Side-chain swaps in a nanobody directed at a Campylobacterales toxin-antitoxin protein

The target was the cytotoxic translational repressor of a toxin-antitoxin stability system from Campylobacterales: MYSIETLEEVEDDLLLLPKEVLVEALAYFDKYKTNPFQYSQPLENKGGRDLRGCRKTYIANATYRIILQVEKGVAKIVSIICVGERNNMDAYNTAHARLNLQK

The starting binder was a 125-residue nanobody: QVQLVESGGGVVQPGRSLRLSCAASGSTFRLLLAGWYRQAPGKQRELVASILSTSDATNYADSVKGRFTISRDNSKNTMYLQMNSLKPEDTAVYYCYAFIILRRSDGRSRIDLYWGQGTQVTVSS

Here is the predicted structure of the unmutated complex.
Amino acid sequence: MYSIETLEEVEDDLLLLPKEVLVEALAYFDKYKTNPFQYSQPLENKGGRDLRGCRKTYIANATYRIILQVEKGVAKIVSIICVGERNNMDAYNTAHARLNLQK
Amino acid sequence: QVQLVESGGGVVQPGRSLRLSCAASGSTFRLLLAGWYRQAPGKQRELVASILSTSDATNYADSVKGRFTISRDNSKNTMYLQMNSLKPEDTAVYYCYAFIILRRSDGRSRIDLYWGQGTQVTVSS
């Protein structure tokens, strides 16, 4: 069973969501505990951004998305990277920026 | 660690009121979504009411709309369910629940679902 973690910035992402979208996002976080791969899809590699290993879930009739990573190793962790509107190009840039803080 | 503790259940006559409380205590945490489920004997748990911490927007099961009101007092980390016009079919164990963010020192947070122990509500003449 996976534990669900978020980057600190995701708290603000969640606070900005409409009620119905937040409820659906939380329901998916709970589903990720048992099988994050069943409830998400891989992100495609694009434009020199290194988002390999990230996955996505579309919510709210595909108008919003969750971007996540599944950490492999001793601990089973799903890391929520960002949650935002699908048509916001900044969601991919945001995920890329948040992940590169380790370098 | 976070604990949710319900109180306020009891035995009442039909048409009367009860107010349930759910107090959250423990480590530093942030509440995202909280609410109440109930379970009658031999039945599955069903959602009764929920409230969002971000907007205080509420949601109710059709069977309780207009009779039950959920609310929060952030200063006490406590959520309430005001149950008016109680009916025998409202008899159940009521469980509070919350999706909670626990902050970690490494710049990450954990999100998890917590349940209270349940409080019995019995509506009978």

The site on the target comprised a strand (Ile4 to Thr6) and a helical surface running from Glu8 to Lys33. The binder's CDR3 loop paired with the strand through backbone hydrogen bonds and formed salt bridges to target Glu5, Glu11 and Lys33, while CDR1 and CDR2 covered target Leu15, Lys19 and Leu26. Numbering is sequential along each chain and follows no antibody scheme.

All structures and effects on binding were computed, not measured. Each design was made from, and compared with, the best binder so far, called the template.

1. With isoleucine 111 swapped to tyrosine, the binder was predicted to associate less readily than the template. Ile111 had paired with the backbone of target Ile4 and rested against Thr6 and Phe29. The variant could not be placed reliably, leaving the cause unclear.

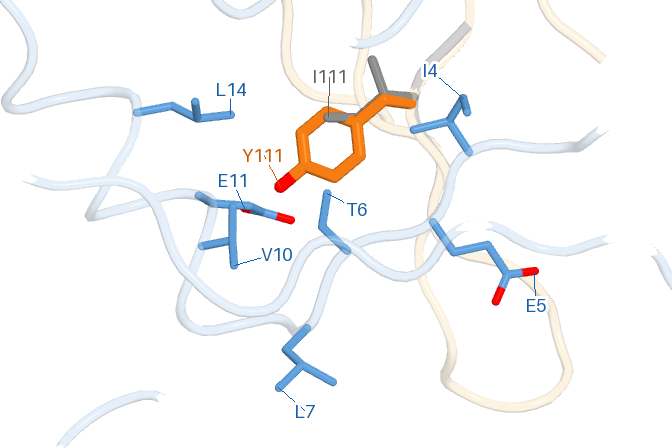
Isoleucine 111 (gray) to tyrosine (orange), laid onto the template's pose, with target residues including Ile4, Thr6 and Leu14 in blue. Here and below, any dashes link polar atoms that lie close in one sampled model; the text follows the consensus of the predictions, so the two can differ.

2. Swapping leucine 33 to tyrosine left the modelled binder about as sticky as before. The ring kept the contact with target Leu26 and also reached Val23, without evident benefit.

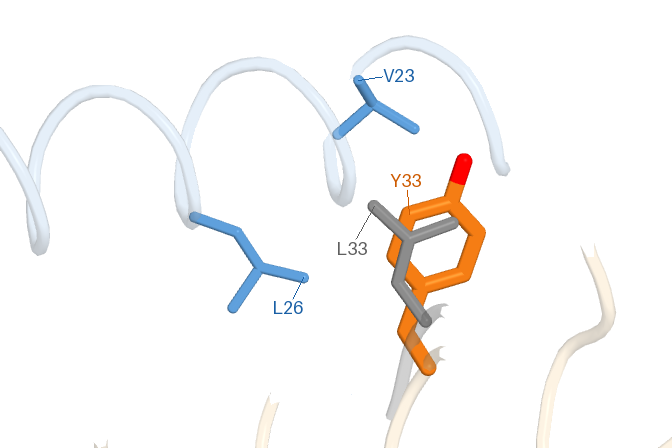
Leucine 33 to tyrosine, beside target Val23 and Leu26.

3. On swapping leucine 33 to arginine, predicted engagement faded. No dependable pose emerged. Since leucine and tyrosine both served here, the nonpolar side chain of target Leu26 probably made a poor neighbour for a charge.

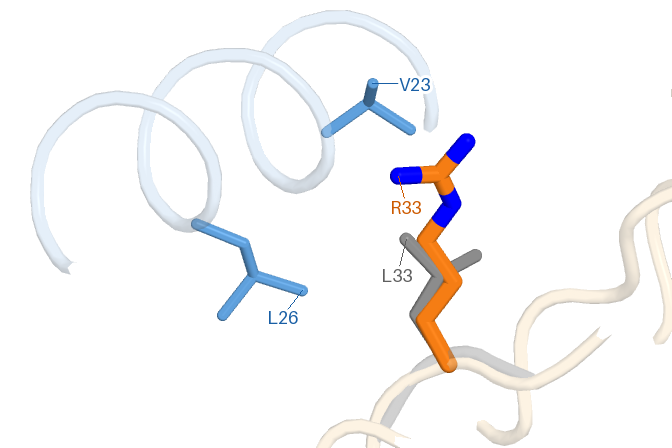
Leucine 33 to arginine, beside target Val23 and Leu26.

4. Computed binding after the swap of arginine 30 to tyrosine was about the same. Arg30 had formed a salt bridge with target Glu11 and touched Leu15, whereas tyrosine found no lasting partner. Binder Thr54 also lost target Leu15. These contacts seemed dispensable in this template.

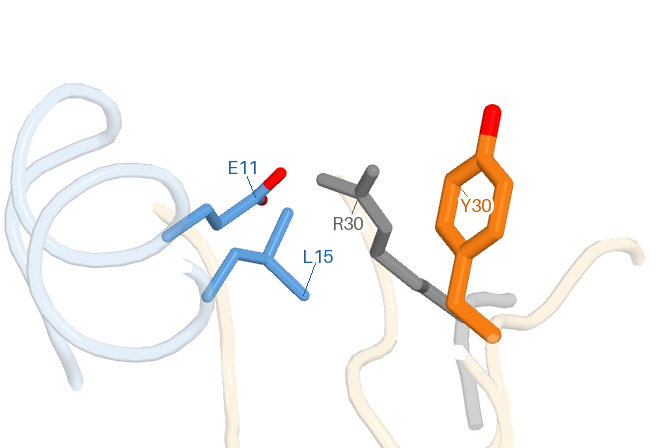
Arginine 30 to tyrosine, near target Glu11 and Leu15.

5. Changing serine 109 to leucine gave a better predicted binder, which became the template. The backbone bond to target Thr6 survived, but target Glu11 lost its hydrogen bond from the serine and its salt bridge with binder Arg103. Binder Arg30 shifted its packing from target Leu15 to Glu11. These changes did not readily explain the gain.

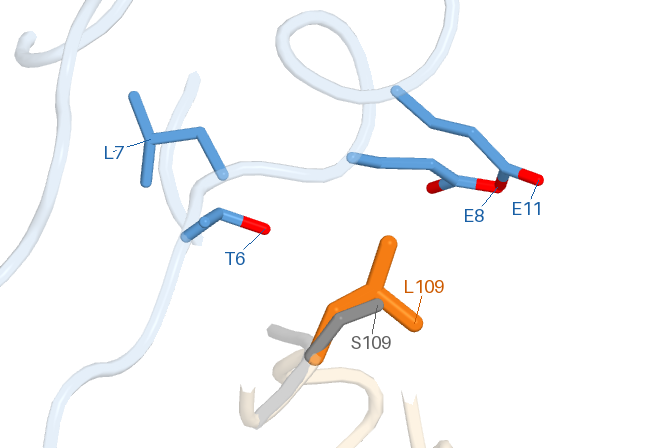
Serine 109 to leucine, with target Thr6, Glu8 and Glu11.

6. Carrying arginines 104 and 108 to asparagine, isoleucine 111 to tyrosine and leucine 113 to lysine, the modelled complex appeared far less stable. Its arrangement was uncertain. Both arginines had paired with target Glu5, and Arg108 also with Glu71, so lost charge pairing may have added to the cost of the swap tested in design 1.

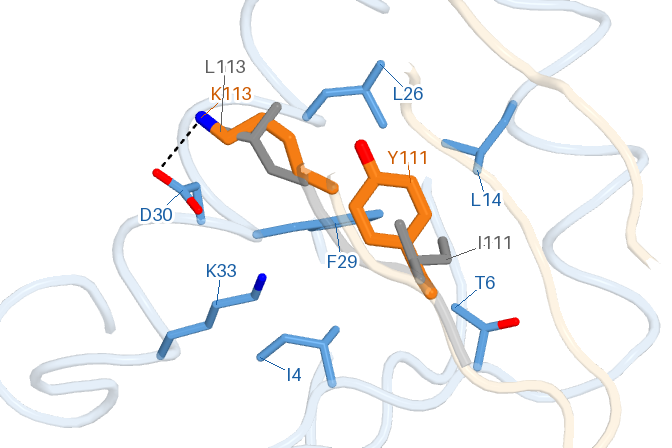
Isoleucine 111 to tyrosine and leucine 113 to lysine, with target Ile4, Phe29, Asp30 and Lys33.

7. With leucine 52 to valine and arginine 104 to leucine, the binder was expected to associate more readily, and both swaps were kept. Val52 still met target Lys19 and Leu22, while Leu104 gave up the salt bridge and only grazed target Glu5. Binder Leu32 and Ala57 gained contacts with target Leu26 and Lys19, respectively, suggesting closer seating, though neither swap could be credited alone.

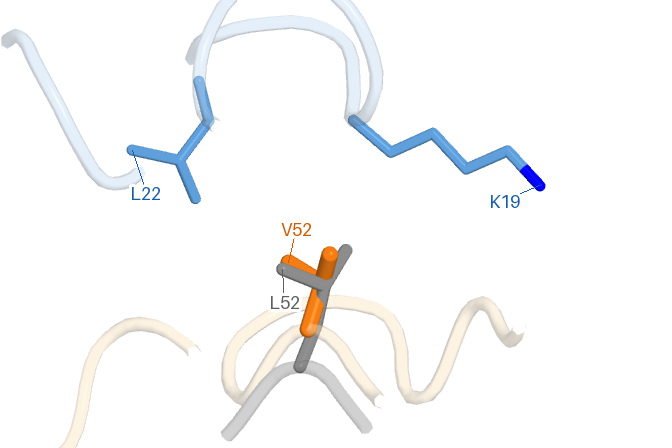
Leucine 52 to valine, against target Lys19 and Leu22.

8. Together, leucine 32 to glutamine, arginine 108 to leucine and leucine 113 to isoleucine rendered the modelled binder far less sticky. It found no convincing position. Removing nonpolar cover from target Leu26 and a salt bridge from target Glu5 could both have contributed; binder Leu113 had been marginal.

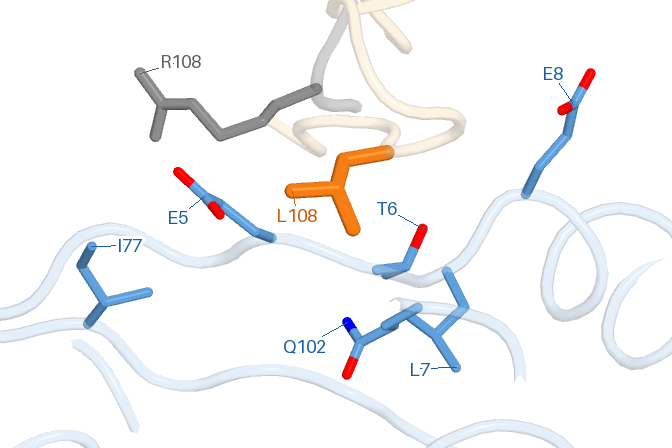
Arginine 108 to leucine, near target Glu5, Leu7 and Glu8.

9. With arginine 30 to threonine, isoleucine 101 to leucine and isoleucine 111 to tyrosine, predicted engagement intensified, giving a new template. Thr30 hydrogen-bonded to target Glu11, and Leu101 reached target Leu14. Tyr111 kept its strand pairing, lay against target Ile4, Leu26, Phe29, Asp30 and Lys33, and hydrogen-bonded to Asp30 and the Leu26 backbone. A ring with a polar tip suited this mixed surface, but its poor showing in design 1 implied that it depended on other swaps made since.

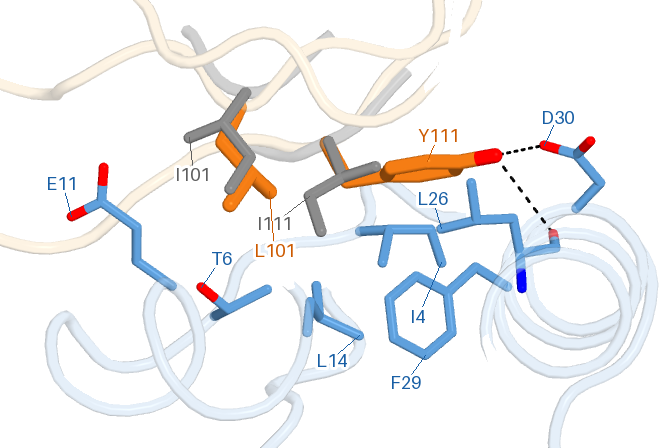
Isoleucine 111 to tyrosine and isoleucine 101 to leucine, with target Ile4, Leu14, Leu26, Phe29 and Asp30.

10. After leucine 33 to glycine, glycine 107 to serine, leucine 109 to isoleucine and leucine 113 to phenylalanine, computed binding was far weaker. No reliable complex was obtained. Glycine left no side chain to cover target Leu26, a plausible cause that could not be separated from the CDR3 swaps.

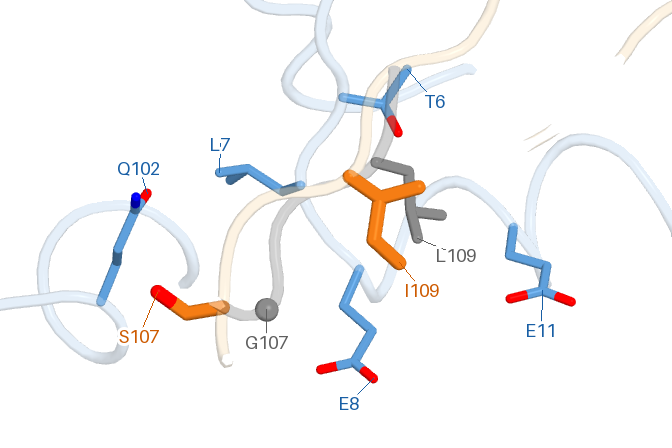
Leucine 109 to isoleucine and glycine 107 to serine, near target Thr6, Glu8 and Glu11.

11. Threonine 54 to alanine, serine 55 to threonine, phenylalanine 99 to tyrosine and arginine 110 to leucine made a better predicted binder, and all were carried forward. Tyr99 stayed on target Leu26 and added a hydrogen bond to Asp30, one possible source of the gain. Ala54 still touched target Leu15 but lost the bond to its backbone. Binder positions 55 and 110 continued to make little or no contact.

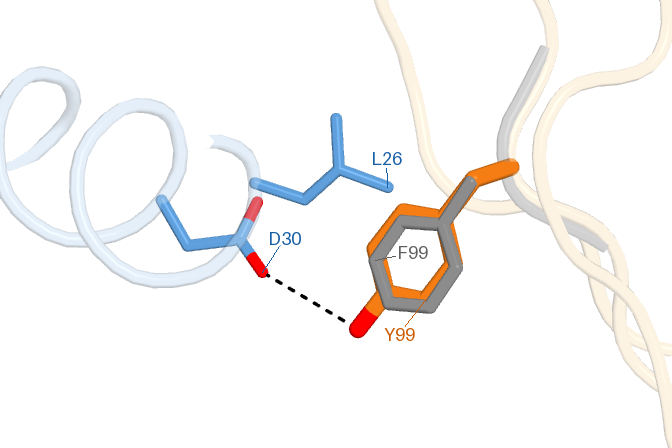
Phenylalanine 99 to tyrosine, with target Leu26 and Asp30.

12. Carrying leucine 32 to methionine, arginine 108 to leucine, leucine 109 to alanine and leucine 110 to histidine, the modelled complex appeared less stable. Met32 traded target Leu26 for Leu15, Leu108 exchanged salt bridges to target Glu5 and Glu71 for contact with Leu7, and Ala109 no longer packed against target Glu8 and Glu11. New hydrogen bonds, including one from His110 to the backbone of target Ile4, apparently did not compensate.

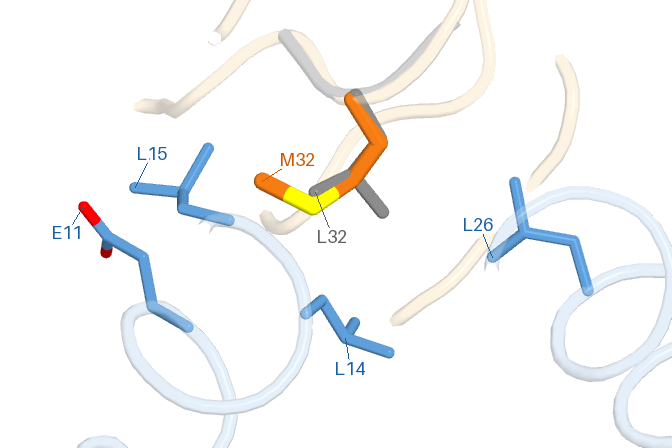
Leucine 32 to methionine, among target Leu14, Leu15 and Leu26.

13. With leucines 104 and 113 to isoleucine and leucine 109 to tyrosine, the binder was predicted to associate about as readily as the template, which was retained. Tyr109 added a hydrogen bond to target Glu11, and Ile104 leaned on target Glu5. These gains may have been offset by lost links from binder Tyr99 to target Asp30 and from binder Arg103 to target Glu11.

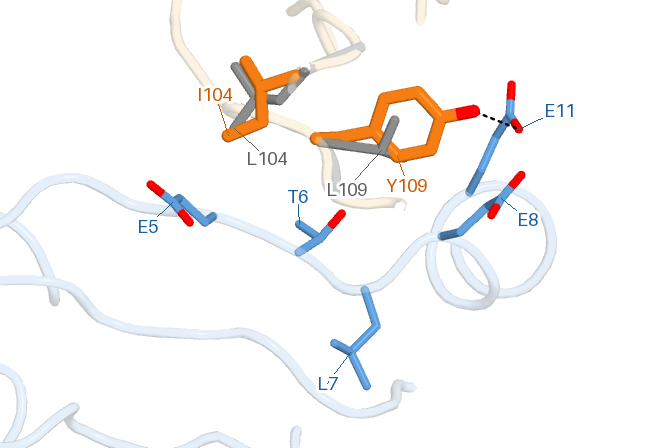
Leucine 109 to tyrosine and leucine 104 to isoleucine, with target Glu5, Glu8 and Glu11.

14. Leucine 33 to asparagine, threonine 58 to proline, tyrosine 99 to tryptophan and leucine 101 to asparagine left the modelled binder much less sticky. Its placement was unresolved. The asparagines put polar groups where leucines had packed against target Leu26 and Glu11, while proline and tryptophan might have disturbed the bonds to target Lys19 and Asp30.

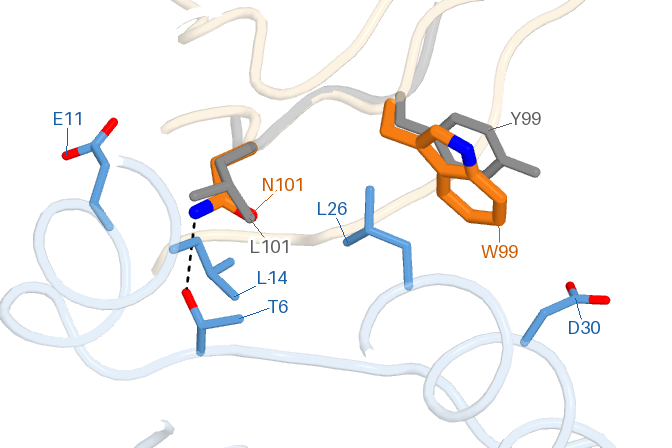
Tyrosine 99 to tryptophan and leucine 101 to asparagine, with target Glu11, Leu26 and Asp30.

15. On swapping aspartate 112 to asparagine, predicted engagement remained about steady, and the template stood. The salt bridge to target Lys33 became a hydrogen bond, so the charge seemed unnecessary. Binder Tyr111 gained contact with that lysine, while binder Tyr99 lost its bond to target Asp30.

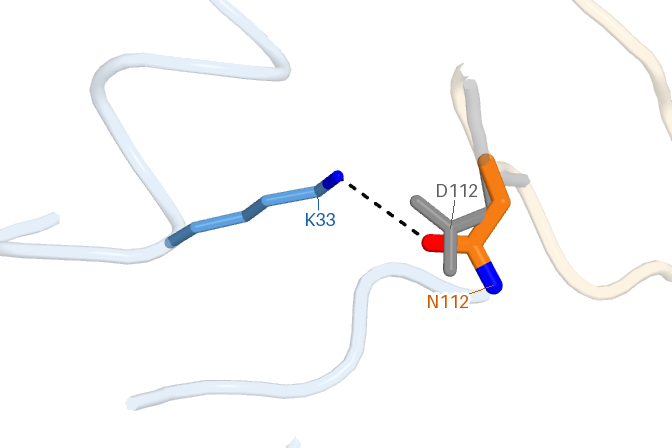
Aspartate 112 to asparagine, beside target Lys33.

16. Following leucine 31 to phenylalanine, leucine 32 to arginine, glycine 107 to tyrosine and tyrosine 111 to glutamate, expected binding was far weaker. No trustworthy pose was found. Binder positions 32 and 111 had together covered target Ile4, Leu14, Leu26 and Phe29, and burying charges there was probably costly.

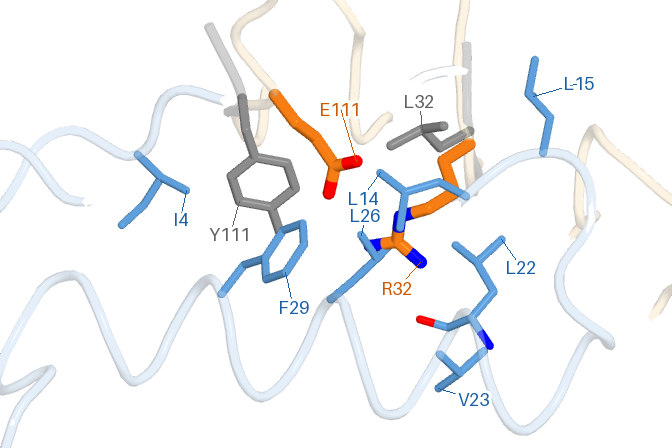
Tyrosine 111 to glutamate and leucine 32 to arginine, laid onto the template's pose, with target Ile4, Leu14, Leu26 and Phe29.

17. Swapping leucines 33 and 110 to valine and tyrosine 111 to asparagine gave a poorer predicted binder. Both valines preserved the earlier contacts. Asn111 kept the strand pairing but lost the packing on target Leu26 and the hydrogen bonds to Leu26 and Asp30. This was a likely cause, although binder Arg108 also lost target Glu71 and binder Leu109 lost target Glu11.

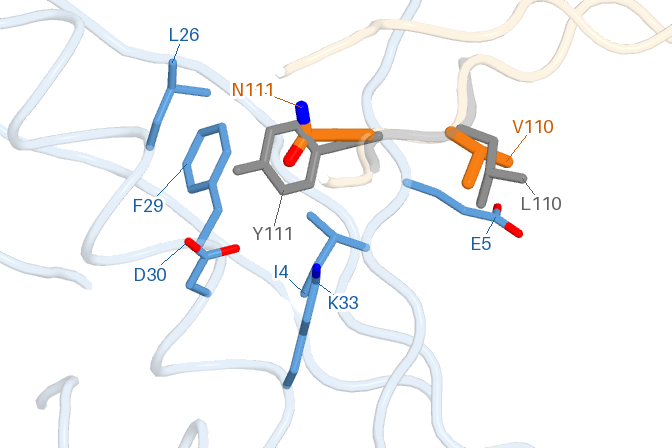
Tyrosine 111 to asparagine and leucine 110 to valine, with target Ile4, Leu26, Phe29 and Asp30.

18. Carrying threonine 58 to asparagine and leucine 101 to glutamine, the modelled complex appeared far less stable. Asn58 retained the backbone bond to target Lys19, and Gln101 still met target Glu11 while adding a hydrogen bond to Thr6. The contacts therefore did not explain the loss, though stripping water from a polar amide at position 101 might have played a part.

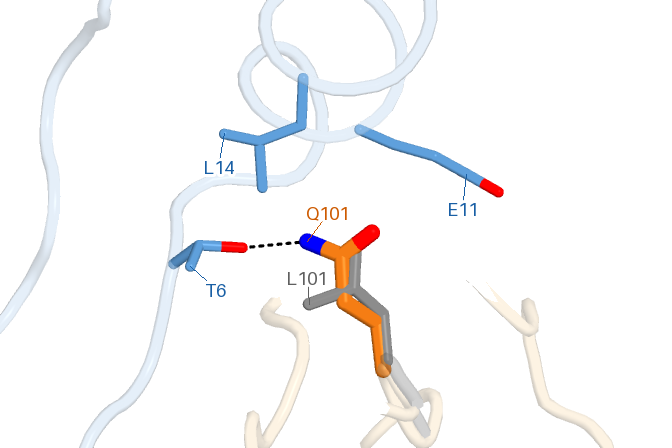
Leucine 101 to glutamine, among target Thr6, Glu11 and Leu14.

Design 11 was the best overall, with a confidently modelled interface and far better predicted binding than the start: QVQLVESGGGVVQPGRSLRLSCAASGSTFTLLLAGWYRQAPGKQRELVASIVSATDATNYADSVKGRFTISRDNSKNTMYLQMNSLKPEDTAVYYCYAYILLRLSDGRLLYDLYWGQGTQVTVSS

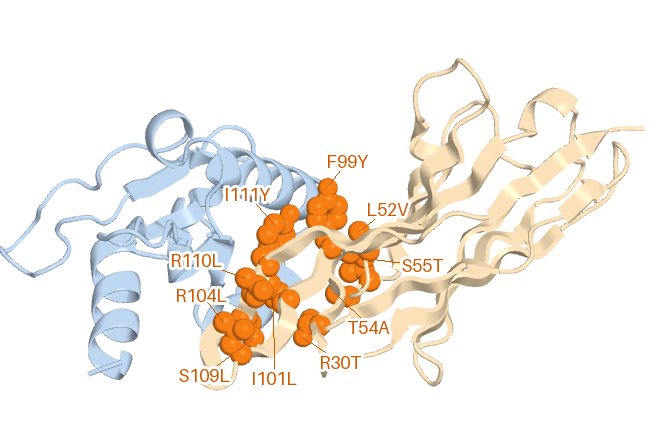
The final complex, with the target pale blue, the binder pale orange and side chains that differ from the start as orange spheres.

The predictions favored a binder that paired its backbone at positions 109 and 111 with the target strand and covered the nonpolar surface around target Leu26. Leucine was preferred to serine at 109. Leucines served at binder positions 32, 33 and 101, with tyrosine also tolerated at 33. Tyrosines at 99 and 111 combined packing with hydrogen bonds to target Asp30, although Tyr111 was favored only alongside other swaps. Around this core, the best design placed Thr30, Arg103 and Arg108 against target glutamates, whereas charges at binder positions 30, 104 and 112 appeared expendable. The predictions disfavored arginine at 33 and, on the less direct evidence of combined swaps, removal of Arg108, glycine at 33, and amide or charged side chains in place of the packing residues at 32, 33, 101 and 111.